User: How can a binder grip a patch made largely of small nonpolar residues and exposed backbone, with a tryptophan and an arginine alongside? The target is bacterial thioredoxin, and the design is a 66-residue minibinder.

Target: MANDLIKHISDSSFETDVLKADGAVLVDYWAEWCGPCKMIAPILDEMATTYEGKLTIAKMNVDDNREIPAKFGIRGIPTLMLFKNGELAATKVGALNKTQLSAFIDQQLAA

Starting binder: DALRVSIRKFREWILRLFRNGDFEIGMIFLNNYIFWLKVMAKKEPKMRKSFEMYLEQFQELKRRLQ

Reply: It has to match the surface's shape and replace the hydrogen bonds that buried polar groups lose with water. All structures and binding effects here are computed, and would take experiments to confirm.

User: Binder Lys9, in the first helix, rests against target Trp33. What does p.Lys9Arg do?

Reply: Predicted binding is essentially unchanged, so the start remains the running best. Arginine keeps that contact and adds a salt bridge to target Asp63, which may only repay the cost of shedding water.

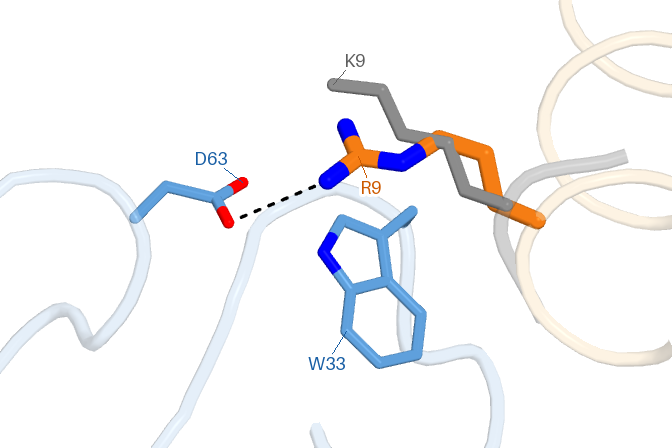
The p.Lys9Arg swap, with the old side chain gray, the new one orange, and target Trp33 and Asp63 blue. These views use one predicted model apiece and draw its polar contacts as dashes; the description keeps to bonds found in a majority of the models.

User: In the second helix, binder Asn32 touches target Pro36 and Gly94 and hydrogen-bonds to the Ala95 backbone. What about p.Asn32Asp?

Reply: Predicted affinity rises, making this mutant the running best. Aspartate keeps the hydrogen bond and lies against target Pro36 and Ala95. Its carboxylate may be a stronger acceptor for a backbone NH, at almost the same size.

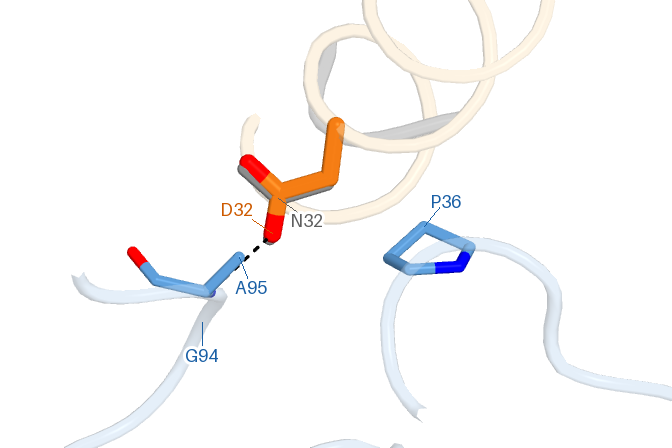
The p.Asn32Asp swap beside target Pro36, Gly94 and Ala95.

User: Binder Trp13, in the first helix, contacts target Trp33 and Gly76 and hydrogen-bonds to the Arg75 backbone. How does p.Trp13Asp fare?

Reply: Predicted binding is greatly reduced. The mutant cannot be placed reliably on the target, so its contacts are unknown. Losing both the broad indole ring and its NH donor probably removes an anchor.

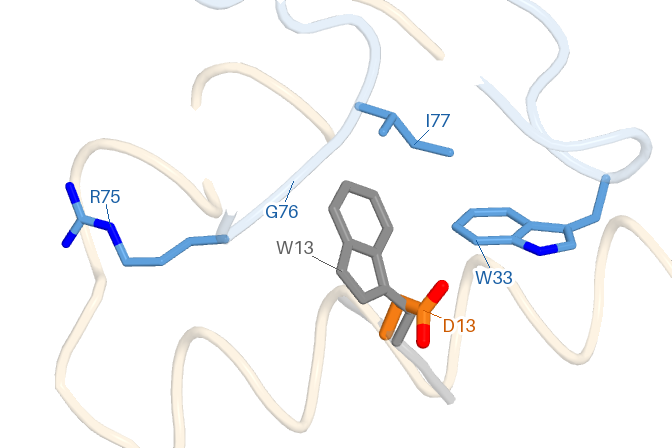
The p.Trp13Asp mutant laid onto the earlier design's pose, with target Trp33, Arg75, Gly76 and Ile77.

User: And p.Trp36Thr, where the binder's second helix covers target Gly35, Pro36 and Met39?

Reply: Predicted affinity falls sharply. Threonine reaches the same residues, while binder Ser6 gains a hydrogen bond to the target Trp33 backbone and binder Val39 meets target Met39. These additions apparently cannot replace the area a large ring buries.

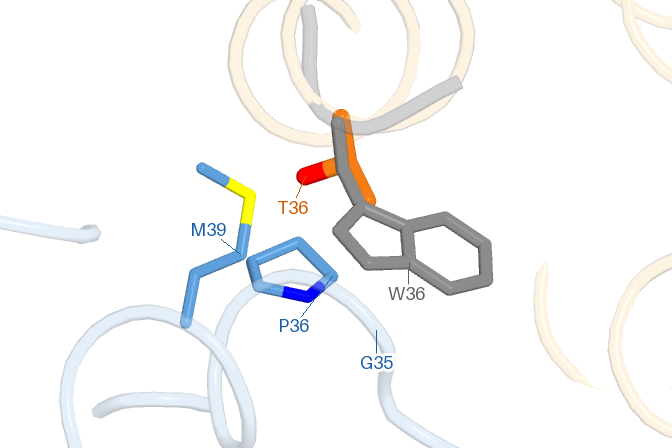
The p.Trp36Thr swap with target Gly35, Pro36 and Met39.

User: Binder Asp22, in a loop, forms a salt bridge with target Arg75. What happens with p.Asp22Tyr?

Reply: Predicted binding stays about level, and the swap is not kept. Tyrosine lies against the arginine and hydrogen-bonds to it, perhaps compensating for the lost charge pair. Binder Phe29 also loses touch with target Pro78.

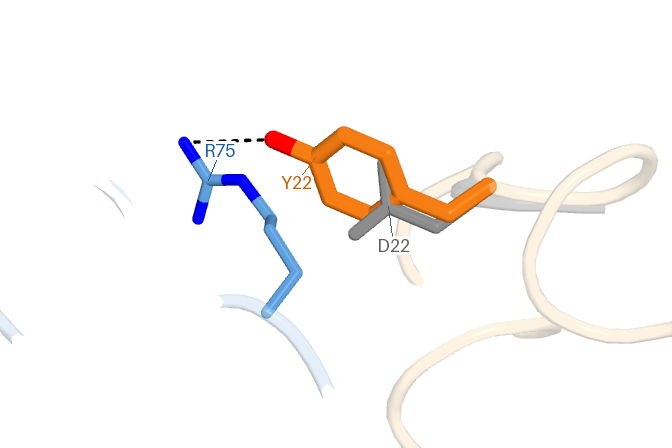
The p.Asp22Tyr swap next to target Arg75.

User: What if p.Asp22His replaces that salt-bridging aspartate?

Reply: There is little change in predicted affinity, so aspartate stays. Histidine also touches and hydrogen-bonds to target Arg75, and binder Phe29 likewise leaves target Pro78. The arginine seems to accept several kinds of polar partner.

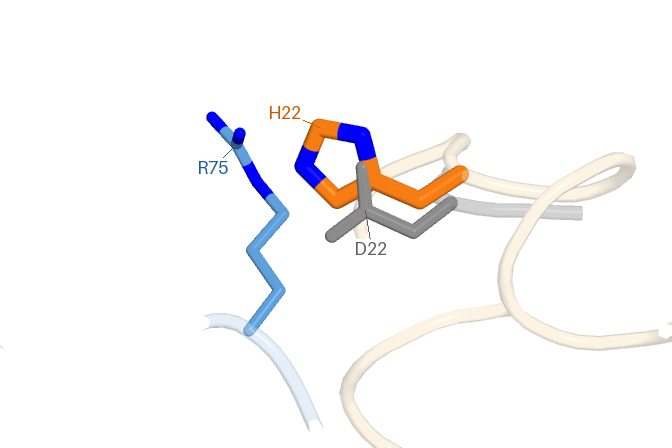
The p.Asp22His swap next to target Arg75.

User: Binder Phe29, in the second helix, sits against target Gly76, Ile77, Pro78 and Val93. What does p.Phe29Met give?

Reply: A large rise in predicted affinity makes it the running best, with p.Asn32Asp carried along. Methionine contacts target Trp33 and Gly76. Binder Trp13 trades target Gly76 for Val62, binder Asp22 settles against target Arg75, and binder Ile28 reaches target Val93. A flexible chain may let its neighbours seat better than the rigid ring does.

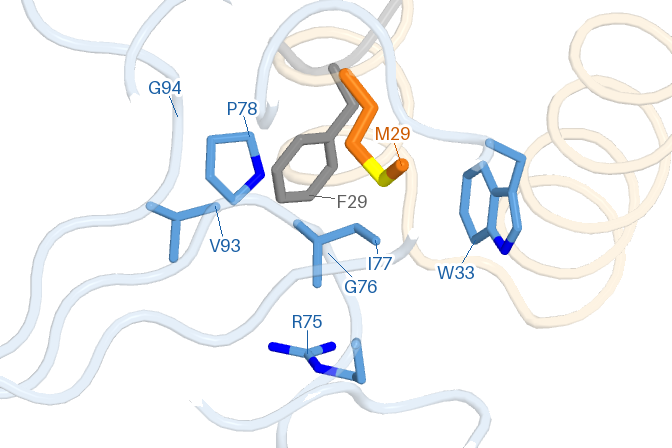
The p.Phe29Met swap among target Trp33, Arg75, Gly76, Ile77, Pro78, Val93 and Gly94.

User: Binder Asp32 touches target Pro36 and Ala95, hydrogen-bonding to the latter's backbone. How about p.Asp32His?

Reply: Predicted binding is much reduced. Histidine retains those contacts and adds target Gly94, but binder Ile28, Met29 and Tyr33 lose target Val93, Trp33 and Cys34, respectively. The hydrogen bond alone seems insufficient, so size and charge probably matter too.

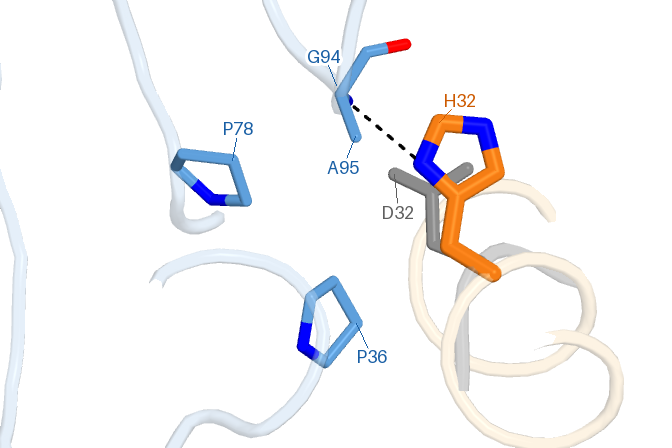
The p.Asp32His swap with target Pro36, Pro78, Gly94 and Ala95.

User: What does p.Lys9Met do, at the binder lysine lying against target Trp33?

Reply: Predicted affinity falls. Methionine still touches the ring, but binder Trp13, Met29 and Tyr33 lose target Val62, Trp33 and Cys34, respectively. Since arginine is tolerated, a positive tip may help here.

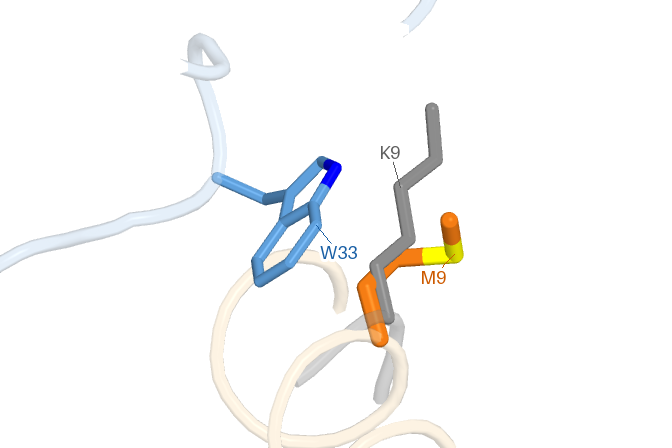
The p.Lys9Met swap beside target Trp33.

User: And p.Asp32Met, replacing the binder aspartate that meets target Pro36 and Ala95?

Reply: Predicted affinity falls steeply. Methionine spreads over target Pro36, Pro78, Gly94 and Ala95 but makes no backbone hydrogen bond, and contacts around target Trp33 rearrange. It may cover a polar backbone group without supplying a partner.

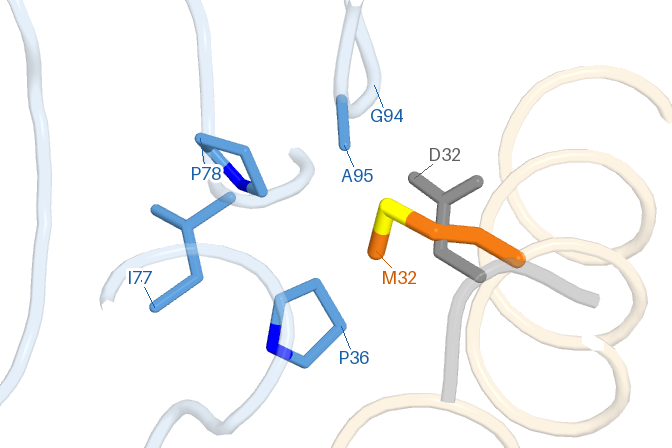
The p.Asp32Met swap with target Pro36, Ile77, Pro78, Gly94 and Ala95.

User: Binder Trp36 spans target Gly35, Pro36 and Met39. What follows from p.Trp36Asn?

Reply: Predicted binding is reduced. Asparagine touches the same residues, while binder Met29 loses target Trp33. A small polar amide is probably a poorer cover for this nonpolar patch.

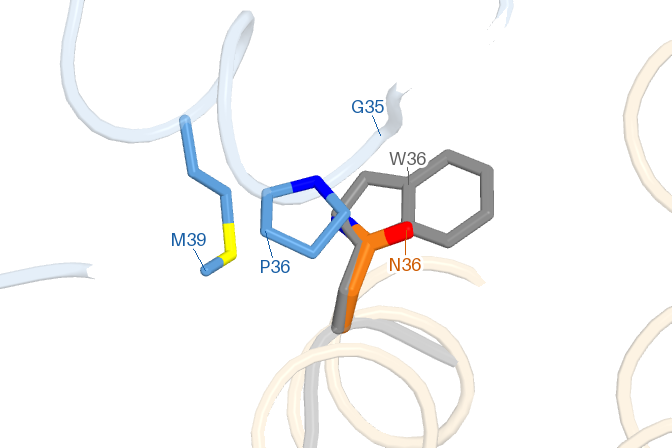
The p.Trp36Asn swap with target Gly35, Pro36 and Met39.

User: How does p.Asp32Ala fare, at the binder's contact with target Pro36 and Ala95?

Reply: The fall in predicted affinity is large. Alanine reaches only target Pro36, and binder Met29 and Tyr33 lose target Trp33 and Cys34, respectively. A methyl group cannot make the backbone hydrogen bond, which likely contributes.

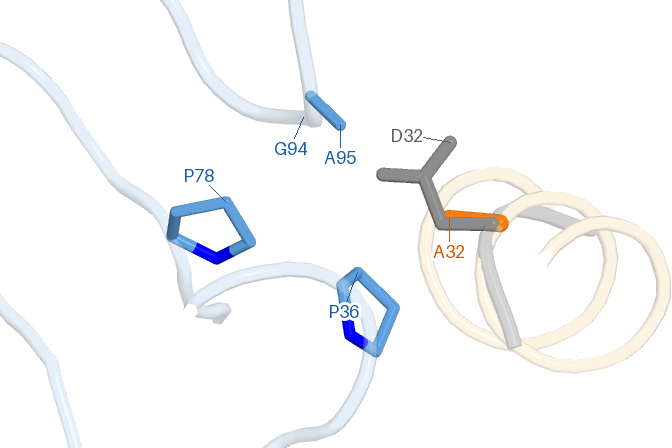
The p.Asp32Ala swap with target Pro36, Pro78, Gly94 and Ala95.

User: And p.Asp32Ile, at that same aspartate bonded to the target Ala95 backbone?

Reply: Predicted binding is strongly reduced. Isoleucine touches target Pro36 and Gly94 without that bond, although binder Ser6 and Tyr33 gain hydrogen bonds to the target backbone at Trp33 and Gly35, respectively. Taken together, the swaps here suggest a need for a compact, negatively charged acceptor.

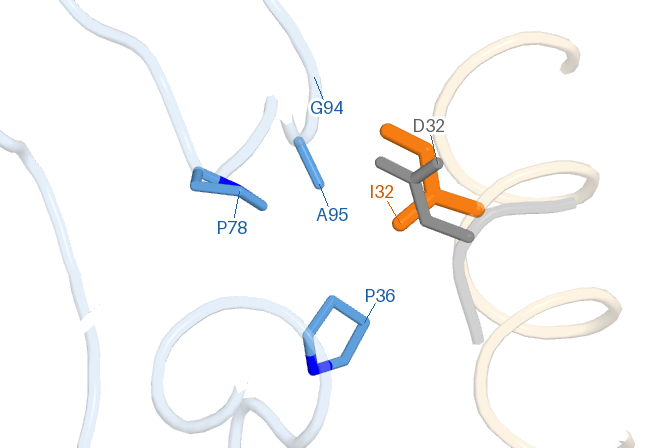
The p.Asp32Ile swap with target Pro36, Pro78, Gly94 and Ala95.

User: Binder Glu44 lies in a loop and makes no lasting contact with the target. What about p.Glu44Lys?

Reply: Predicted binding is about unchanged, and the running best stands. Lysine finds no steady partner either, so the reversed charge is probably too distant to matter.

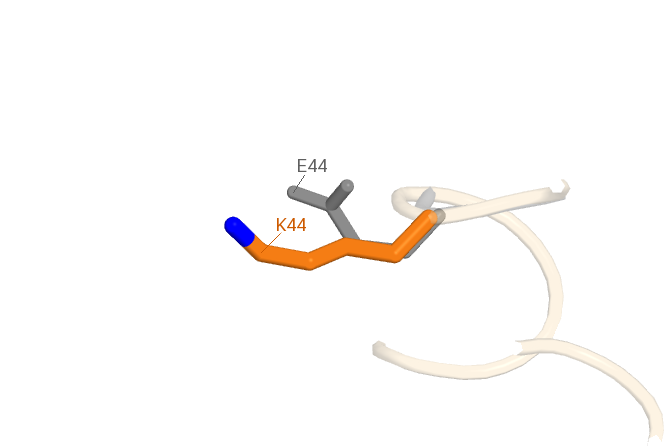
The p.Glu44Lys swap, with no target residue near enough to draw.

User: What happens when p.Trp36Ile replaces the binder ring over target Gly35, Pro36 and Met39?

Reply: Predicted affinity falls a long way. Isoleucine keeps target Pro36 and Met39 but misses Gly35. Binder Phe10 gains target Cys34 and Pro36, while binder Met29 and Tyr33 lose contacts around target Trp33. Nonpolar character alone seems no substitute for a broad, flat ring.

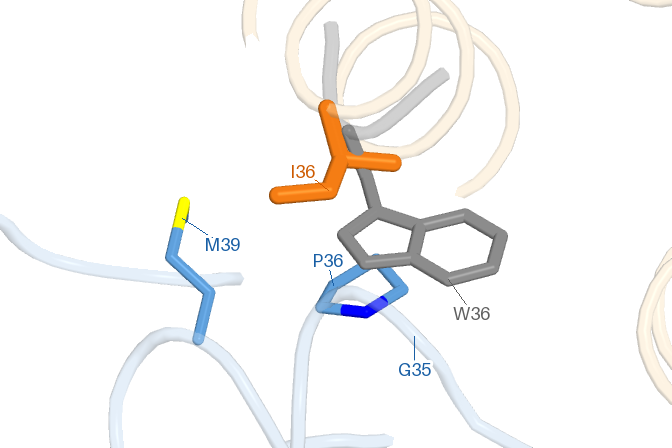
The p.Trp36Ile swap with target Gly35, Pro36 and Met39.

User: Binder Phe10, in the first helix, leans on target Trp33. What does p.Phe10Thr do?

Reply: Predicted binding is improved, and this mutant becomes the running best. Threonine only grazes target Trp33. Binder Ser6 gains a hydrogen bond to that residue's backbone, and binder Trp13 adds target Gly76 and Ile77, though binder Met29 and Tyr33 lose contacts around target Trp33. A smaller side chain may let the helix settle, but similar shifts accompany p.Asp32Met, so the contacts do not fully explain the gain.

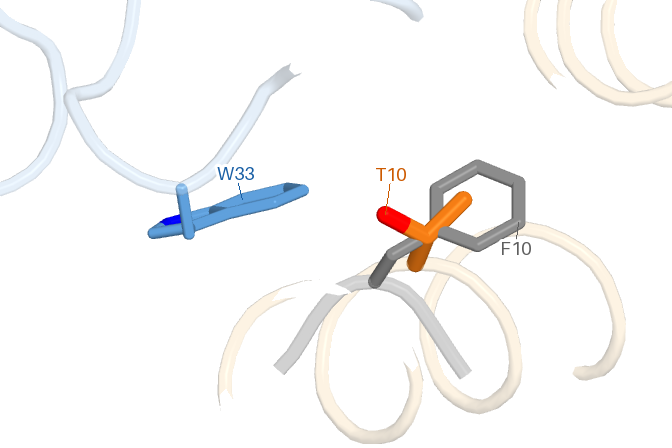
The p.Phe10Thr swap beside target Trp33.

User: Which design is best overall?

Reply: The one combining p.Phe10Thr, p.Phe29Met and p.Asn32Asp. Its predicted binding is greatly improved over the start, and its interface is modelled with confidence.

Final binder: DALRVSIRKTREWILRLFRNGDFEIGMIMLNDYIFWLKVMAKKEPKMRKSFEMYLEQFQELKRRLQ

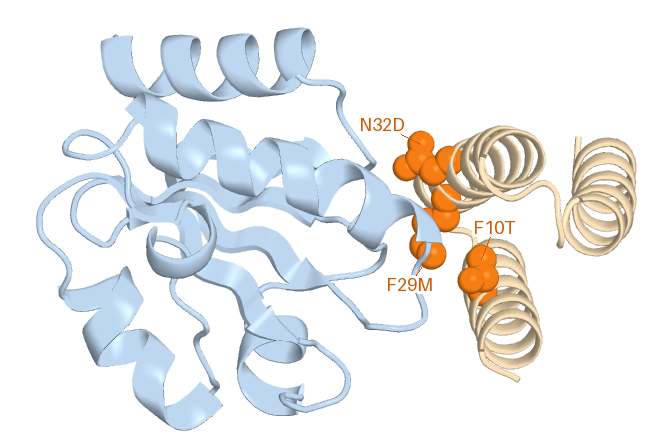
The final complex, with the target pale blue, the binder pale orange, and side chains that differ from the start as orange spheres.

User: What does this target want from a binder?

Reply: The predictions favor tryptophan at binder position 13, against target Trp33 and the Arg75 to Ile77 loop, and at binder position 36, over target Gly35, Pro36 and Met39. They also favor a compact, charged acceptor, binder Asp32, at the target Ala95 backbone.

Around these anchors, the binder does better in the models with flexible Met29 and small Thr10 than with phenylalanines. A long, positive side chain suits binder position 9, while position 22 accepts aspartate, tyrosine or histidine opposite target Arg75. The predictions argue against shrinking either anchoring tryptophan, removing the charge at binder position 9, or putting histidine or a nonpolar residue at binder position 32, even when new contacts appear.